The target is an ApaG domain-containing protein from Verrucomicrobiota.

Target sequence: MKKPSIPLALPGLEVKIERLRFRVTSEEGTDRPLVCQYYLSISNGSDRTVRLRGRKWVLTEQTTGERVVIEGEGIVGSFPELRPGEKFRYSSYHLYRQPTVAEGAYFGEDKDGTPIVVGIPRFRMAAAPEGEADRALP

Starting minibinder sequence: QKNIFDENFSFYELRRRFRRLRRKLKKTGEKFFFQIIRVERKGKVIEYILAFDENGRLLYSLRIVFFF

Modelled complex:
């Protein structure tokens, strides 16, 4: 049994990567010109209502081994509440400069204040996904 | 297999850091959503402490450099 301070992973609460889109920013002077736009869904297939409070990302550059750690409150300016059977979808992005592995988790609590965590499937950010346009949309 | 709970993250430490920062900024009366970005390099860490309003507008930023 884990220490009381360790967040509980709920069976049925899961994150799916719906889509990854890659482009190169037009912003000049940046040292991170690559953009990965990610589209995620968080599905609550558990028997508890949860409220998401925060997120953590760890981005690990594959050439240098350097890391960017992101820890933030909320998700896109909100604290989503998910009752059993509910889903939350959103998109956001990471800026990067070389092939990078992204990993992360969302953190929250149930109605009783029990700390909850859900992992984000690890994914690789490269220059462009195979078979997809990386910047221009019709 | 890495477990980000065990190596690089403490949910309680994150909440504690935001409480302290929120208390420091509380006199402004503004509501904040906090974010910390840490860039880890050999012998150096750069930490960005950010606060946003409900609409994503940046209200506060601080850059701290640590050498090891």
């Amino acid at each position: 049994m884990k220490k009381p301070s360790i967040p509980l992973a709920l069976p049925g609460l899961e994150v799916k990567i719906e889509r990854l889109r890659f482009r190169v920013t037009s912003e000049e002077g940046t040292d991170r010109p690559l953009v990965c736009q990610y589209y995620l869904s968080i599905s609550n297939g558990s028997d508890r209502t949860v409220r998401l409070r925060g997120r953590k990302w760890v981005l690990t550059e594959q050439t240098t081994g350097e890391r960017v750690v992101i820890e933030g409150e909320g998700i896109v300016g909100s604290f989503p509440e998910l009752r059993p059977g509910e889903k939350f979808r959103y998109s956001s992005y990471h800026l990067y400069r070389q092939p990078t592995v992204a990993e992360g988790a969302y953190f929250g609590e149930d109605k009783d204040g029990t700390p909850i965590v859900v992992g984000i499937p690890r994914f690789r950010m490269a220059a462009a996904p195979e078979g997809e346009a990386d910047r221009a949309l019709p | 297999q890495k477990n980000i709970f065990d190596e690089n993250f403490s949910f309680y430490e994150l909440r504690r850091r935001f409480r302290r920062l929120r208390r420091k900024l509380k006199k402004t009366g503004e509501k904040f959503f906090f974010q910390i970005i840490r860039v880890e390099r050999k012998g150096k860490v750069i930490e960005y402490i950010l606060a946003f309003d409900e609409n994503g507008r940046l209200l506060y930023s601080l850059r701290i450099v640590f050498f090891f």

Every structure and every effect on binding described here is computed, not measured.

What does the binder replacement p.Gln35Arg do to the starting design?

Prediction: The mutant is far less likely to bind, by the model. Gln35, on the binder's first strand, hydrogen-bonds to target Arg55 and rests against Ile70 and Gly72. The mutant cannot be placed reliably, perhaps because a longer, positive side chain is repelled by Arg55. The starting design remains the parent, the best design so far.

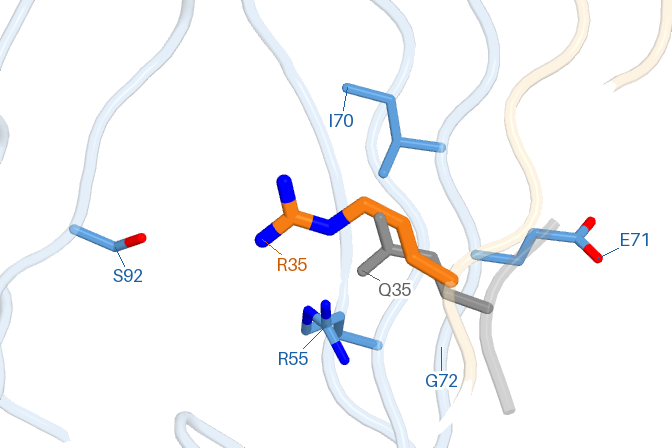
The p.Gln35Arg site, with the old side chain gray, the new one orange, and target residues, including Arg55, Ile70 and Gly72, blue. In every panel, a dashed line is a polar contact in that particular model; a bond that most other predictions lack is treated as absent in the text.

How does p.Phe11Tyr, in the binder's first helix, fare?

Prediction: It is expected to help, and the mutant becomes the parent. Phe11 lies against target Phe107, whereas Tyr11 lies against target Arg53. The hydroxyl may suit that more polar neighbour, though the contacts do not show it to be essential.

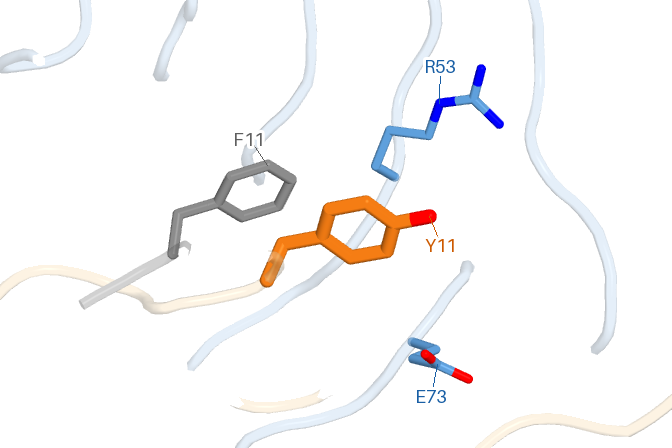
The p.Phe11Tyr site with target Arg53 and Glu73, the old binder laid onto the new pose.

What happens with p.Tyr11Gly, p.Arg16Met and p.Phe33Leu together?

Prediction: Predicted affinity is lower, so the parent stays. Gly11 gives up the contact with target Arg53, and Leu33 loses target Ser78 while keeping Glu73, Gly77 and Phe79. Position 16 has no lasting contact either way. The binder also shifts, and its Phe9 leaves target Glu71 and Phe107. Losing the ring at 11 is a plausible cause, but it is not tested alone.

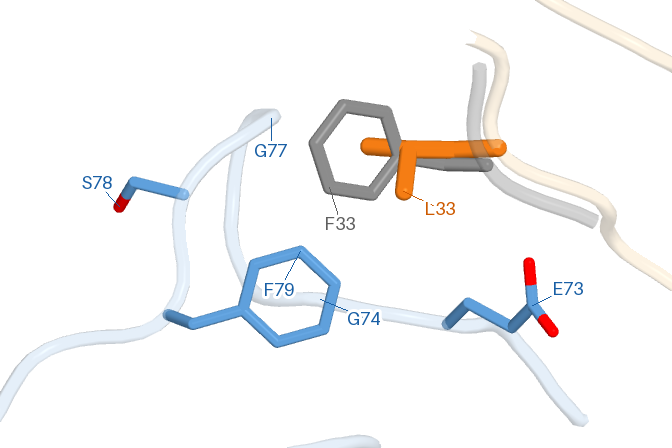
The p.Phe33Leu site with target Glu73, Gly77, Ser78 and Phe79.

What comes of combining p.Ile4Lys, p.Phe34Lys and p.Arg41Tyr?

Prediction: This mutant scores far below the parent and is dropped. In the parent, Ile4 touches target Glu103 and Gly104, Phe34 packs and pairs its backbone with target Glu73, and Arg41 lies against target Glu66. The model finds no convincing arrangement for the mutant. Placing charges at two hydrophobic positions could be costly, as could losing the arginine.

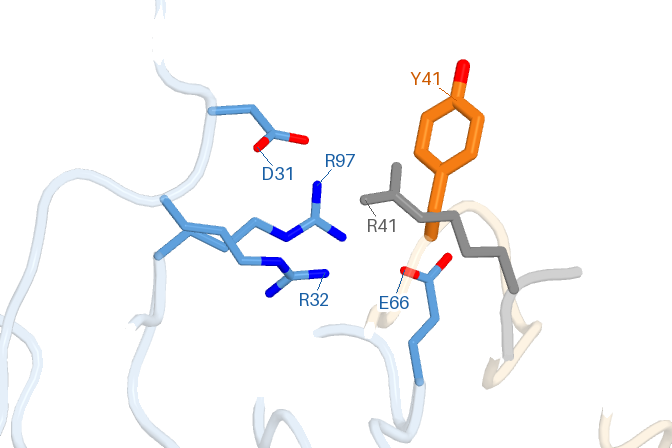
The p.Arg41Tyr site with target Asp31, Arg32, Glu66 and Arg97, the mutant laid onto the parent's pose.

Does shortening an acidic side chain with p.Glu7Asp matter?

Prediction: Modelled affinity is about the same, and the parent is kept. Binder Glu7 forms salt bridges with target Lys56 and Arg67, while Asp7 reaches only Lys56. The bridge to Arg67 therefore seems to add little.

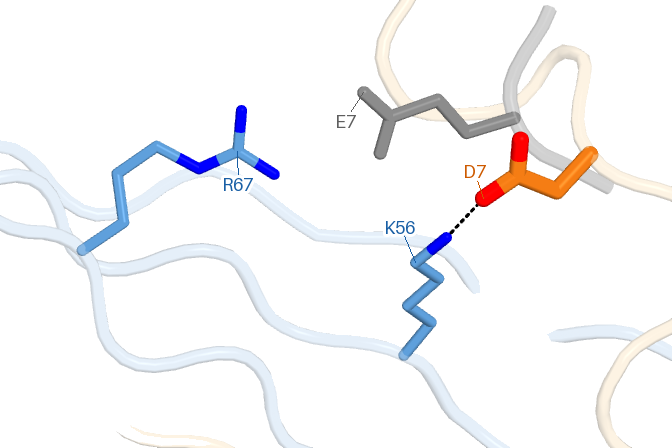
The p.Glu7Asp site with target Lys56 and Arg67.

How does the complex respond to p.Arg15Met with p.Arg41Lys?

Prediction: The pair is predicted to destabilize it greatly and is discarded. Arg15 only grazes target Glu73, and Met15 has no consistent partner. Lys41 still meets target Glu66 and avoids the arginine's closeness to the positive target residues Arg32 and Arg97. Elsewhere, binder Phe9 loses target Phe107. These modest changes do not explain so large a drop.

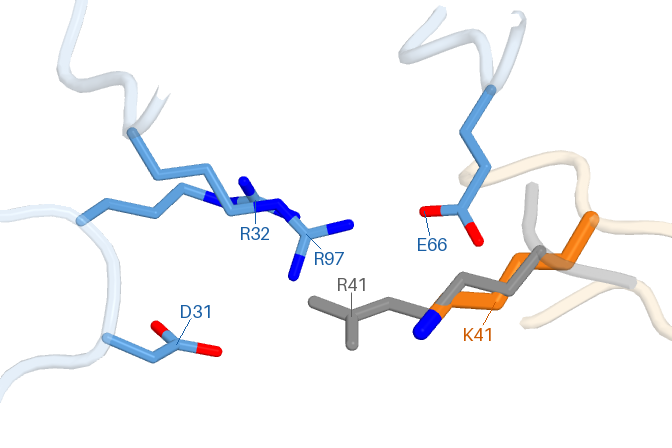
The p.Arg41Lys site with target Asp31, Arg32, Glu66 and Arg97.

What is the effect of p.Asn8Tyr with p.Phe32Leu?

Prediction: The mutant is more likely to bind, by the model, and both replacements carry forward. Asn8 makes no lasting contact, but Tyr8 reaches from the helix to target Pro4 and Pro115. Loop position 32 just brushes target Glu73 before and after. Aromatic rings stack well on proline, making Tyr8 the likelier contributor, although its effect is not isolated.

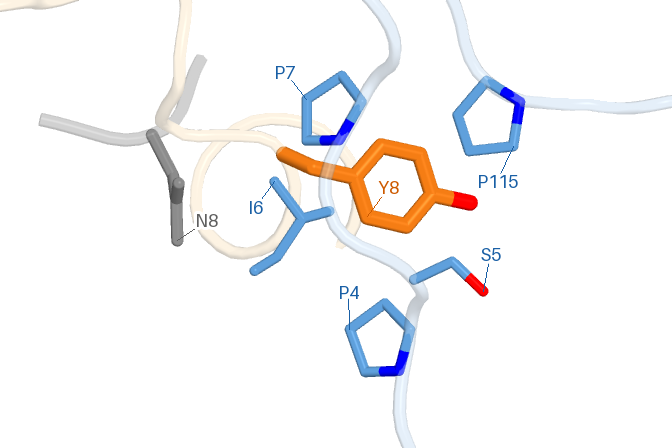
The p.Asn8Tyr site with target Pro4, Pro7 and Pro115, the old binder laid onto the new pose.

Where do p.Tyr11Phe and p.Leu32Met leave the design?

Prediction: It scores level with the parent, which is retained. Phe11 keeps the contact that Tyr11 now makes with target Phe107 and adds Gly54. Met32, like leucine, scarcely reaches target Glu73, and binder Arg15 comes near the like-charged target Arg53. In this background the hydroxyl at 11 appears dispensable.

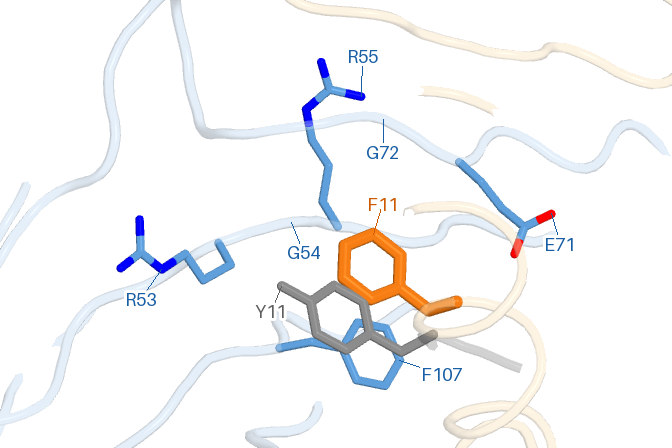
The p.Tyr11Phe site with target Arg53, Gly54 and Phe107.

What follows from p.Tyr8His, p.Phe18Arg and p.Phe33Tyr?

Prediction: Together they are expected to hurt badly, and none is kept. His8 loses target Pro4 and Pro115. Tyr33 holds target Phe79 but lets go of Glu73, Gly77 and Ser78. Arg18 gains a salt bridge to target Glu73 and loses Gly72. Further along the binder, Val39 moves from target Val68 to Glu66, and Arg41 loses a salt bridge to target Asp31. The scattered losses probably outweigh the new charge pair.

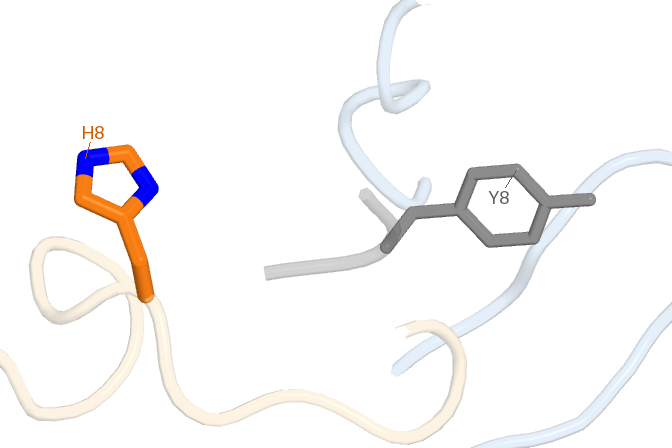
The p.Tyr8His site, with the old binder laid onto the new pose and no target residue close enough to draw.

How do p.Ile4Leu, p.Phe5Glu and p.Glu7Asp act in combination?

Prediction: They are predicted to stabilize the complex, making this mutant the parent. Position 4 moves from target Glu103 and Gly104 to Val117 and Gly119, while position 5 moves from target Val117 to Ile6. Asp7 keeps the salt bridge to target Lys56 and packs against both it and Phe107. Binder Phe9 also gains target Ile6 and Pro7. The start of the helix seems to fit this nonpolar patch better, though no single replacement can take the credit.

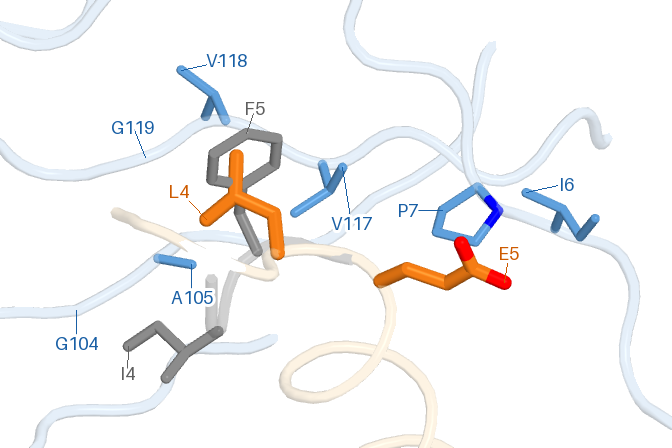
The p.Ile4Leu and p.Phe5Glu sites with target Ile6, Pro7, Val117 and Gly119.

What does removing a hydroxyl with p.Tyr8Phe do?

Prediction: The mutant scores below the parent, so Tyr8 stays. Phe8 retains the contacts with target Pro7, Phe107 and Pro115 and even adds Pro4. The hydroxyl appears to matter here, for a reason the contacts do not reveal.

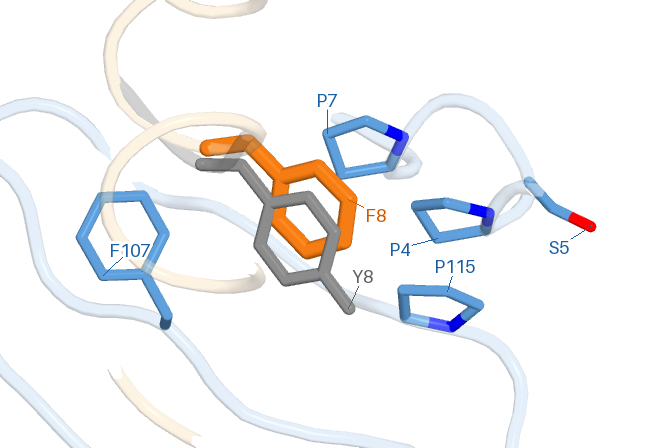
The p.Tyr8Phe site with target Pro4, Pro7, Phe107 and Pro115.

What about adding a carbon to the first strand with p.Val39Ile?

Prediction: Computed affinity hardly moves, and the parent stands. Ile39 keeps valine's contact with target Val68 and extends to Glu66, while binder Glu5 picks up target Pro7. Both side chains are beta-branched and suit a strand, which may make them interchangeable.

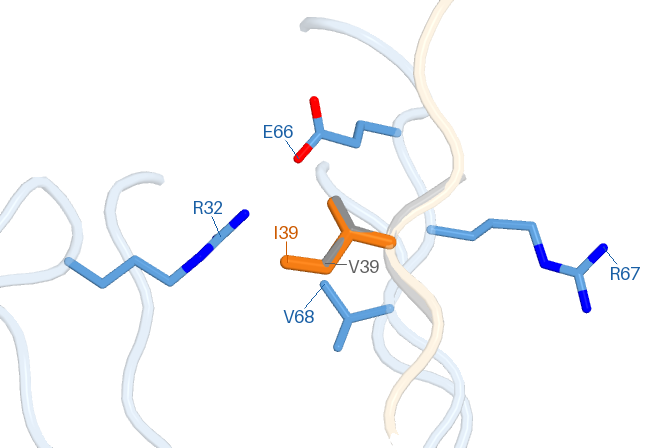
The p.Val39Ile site with target Glu66 and Val68.

How does p.Val39Ile fare alongside p.Arg57Lys?

Prediction: The pair is expected to be neutral and is not adopted. Ile39 again adds target Glu66 to Val68, and binder Glu5 again meets target Pro7. Loop position 57 keeps its charge and has no regular target partner in either form.

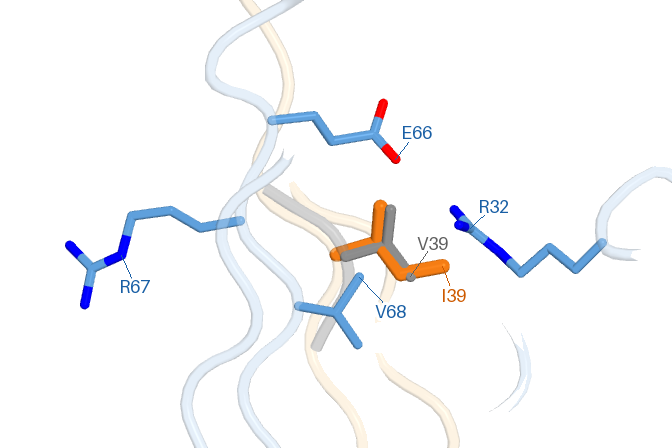
The p.Val39Ile site with target Arg32, Glu66, Arg67 and Val68.

What results from p.Phe33Leu, p.Ile64Lys and p.Phe67Tyr?

Prediction: By the model, binding is about as likely as before, and the parent remains. Leu33 keeps target Gly77 and Phe79 but loses Glu73 and Ser78, and binder Arg41 stops packing against target Glu66. Positions 64 and 67, on the binder's third strand, make no sustained target contact before or after. A smaller hydrophobic side chain may be enough at 33.

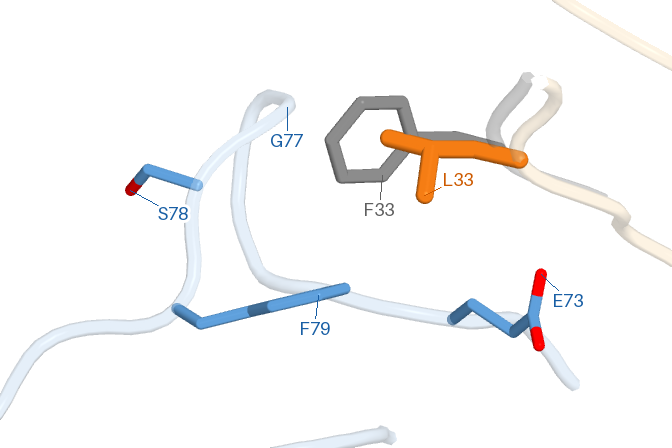
The p.Phe33Leu site beside target Glu73, Gly77, Ser78 and Phe79.

What if p.Leu14Ser puts a small polar residue in the helix?

Prediction: Predicted stability of the complex is essentially unchanged, so Leu14 is retained. Both residues touch target Glu71, and serine adds a hydrogen bond to it. Binder Phe18 gains target Gly72, but binder Tyr11 loses its hydrogen bond to the backbone of target Arg53. The gains and losses may cancel.

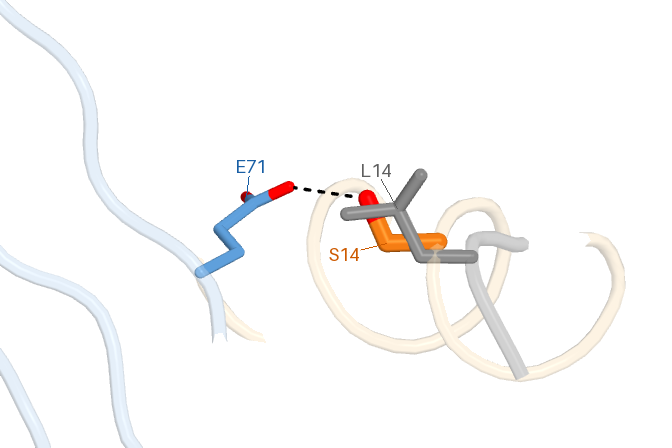
The p.Leu14Ser site with target Glu71.

Does reversing a charge with p.Glu13Arg make a difference?

Prediction: The mutant scores about even with the parent and is set aside. Neither side chain at this helix position engages the target consistently, which probably explains why either charge is tolerated.

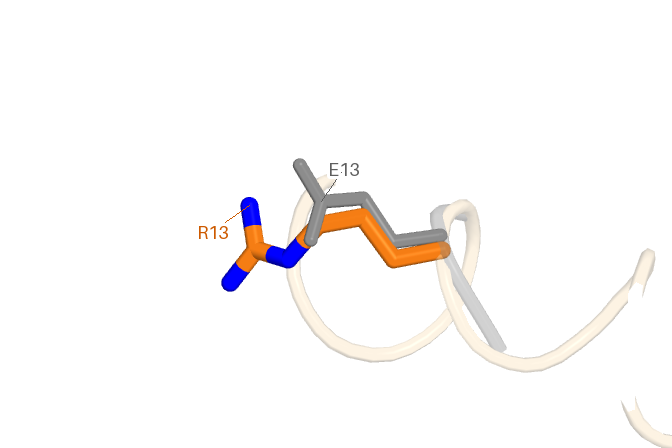
The p.Glu13Arg site, with no target residue near enough to draw.

How does p.Arg41Asn fare on its own?

Prediction: Predicted affinity is much lower, and the parent is kept. Arg41 packs against target Glu66 and forms a salt bridge with it, despite the nearby target Arg97. Asn41 only skims target Thr64 and Glu66. Binder Phe9 also loses target Ile6 and Pro7, although binder Tyr11 and Arg38 gain packing against target Arg53 and Val69, respectively. Arginine's reach and charged guanidinium group plausibly anchor this end of the strand.

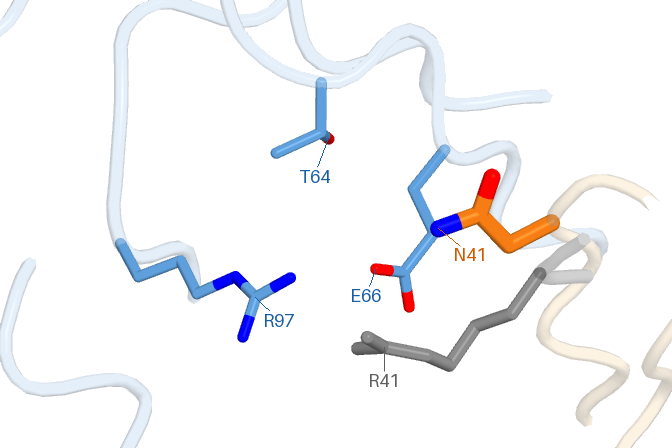
The p.Arg41Asn site with target Thr64, Glu66 and Arg97.

What do p.Tyr11Trp and p.Glu40Leu do together?

Prediction: They are expected neither to help nor to hurt, and are not carried forward. Trp11 keeps target Gly54, Glu71 and Phe107, packs against Arg53, and hydrogen-bonds to the backbone of Gly72 instead of Arg53. Leu40 loses the salt bridge to target Arg67 but preserves the packing and backbone pairing, while binder Arg38 gains a bridge to target Glu71. The backbone at 40 may matter more than its charge.

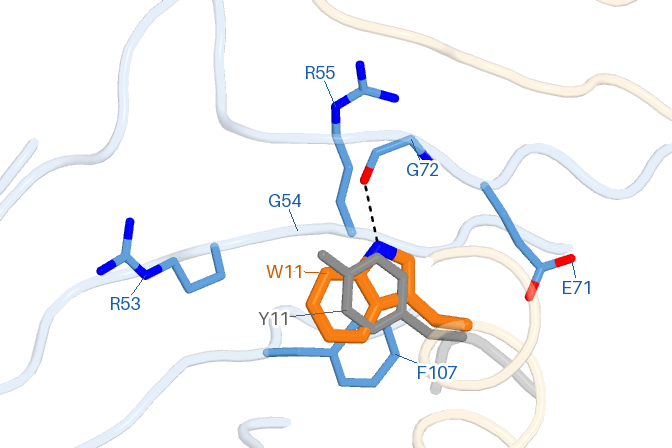
The p.Tyr11Trp site with target Arg53, Gly54, Glu71, Gly72 and Phe107.

The best design overall carries p.Ile4Leu, p.Phe5Glu, p.Glu7Asp, p.Asn8Tyr, p.Phe11Tyr and p.Phe32Leu. Its predicted affinity is far higher than that of the start, and its interface is modelled with confidence.

Final sequence: QKNLEDDYFSYYELRRRFRRLRRKLKKTGEKLFFQIIRVERKGKVIEYILAFDENGRLLYSLRIVFFF

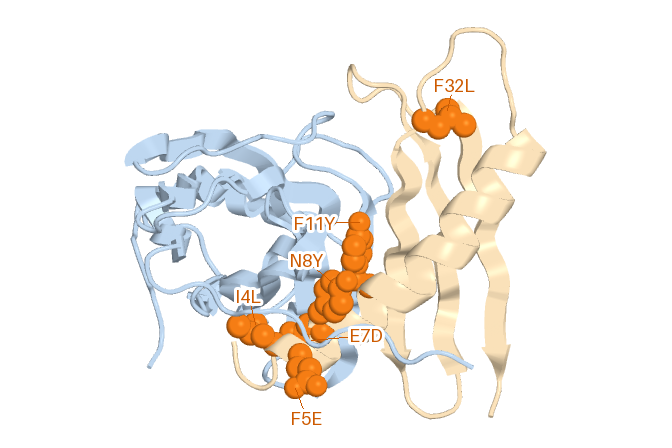
The whole final complex, with the target pale blue, the binder pale orange, and side chains that differ from the start as orange spheres.

For this target, the predictions favor a binder that pairs a strand with the target's strand and lays a helix alongside. The backbones of binder residues 34, 36, 38 and 40 bond to target Glu73, Glu71, Val69 and Arg67. On that strand, the favored side chains are glutamine at 35 for target Arg55, arginine at 41 for target Glu66, valine or isoleucine at 39 for target Val68, and a nonpolar residue such as phenylalanine at 33 for target Gly77 and Phe79.

On the helix, the predictions favor tyrosine at 8 against the target's prolines and an aromatic ring at 11 near target Phe107. Binder Leu4, Glu5 and Asp7 are favored as a set, meeting target Val117, Ile6 and Lys56. The clearest things to avoid in the binder are arginine at 35, asparagine at 41 and, less severely, phenylalanine at 8. Glycine at 11, histidine at 8, and lysine or tyrosine at 41 are also suspect, though each appears only alongside other replacements.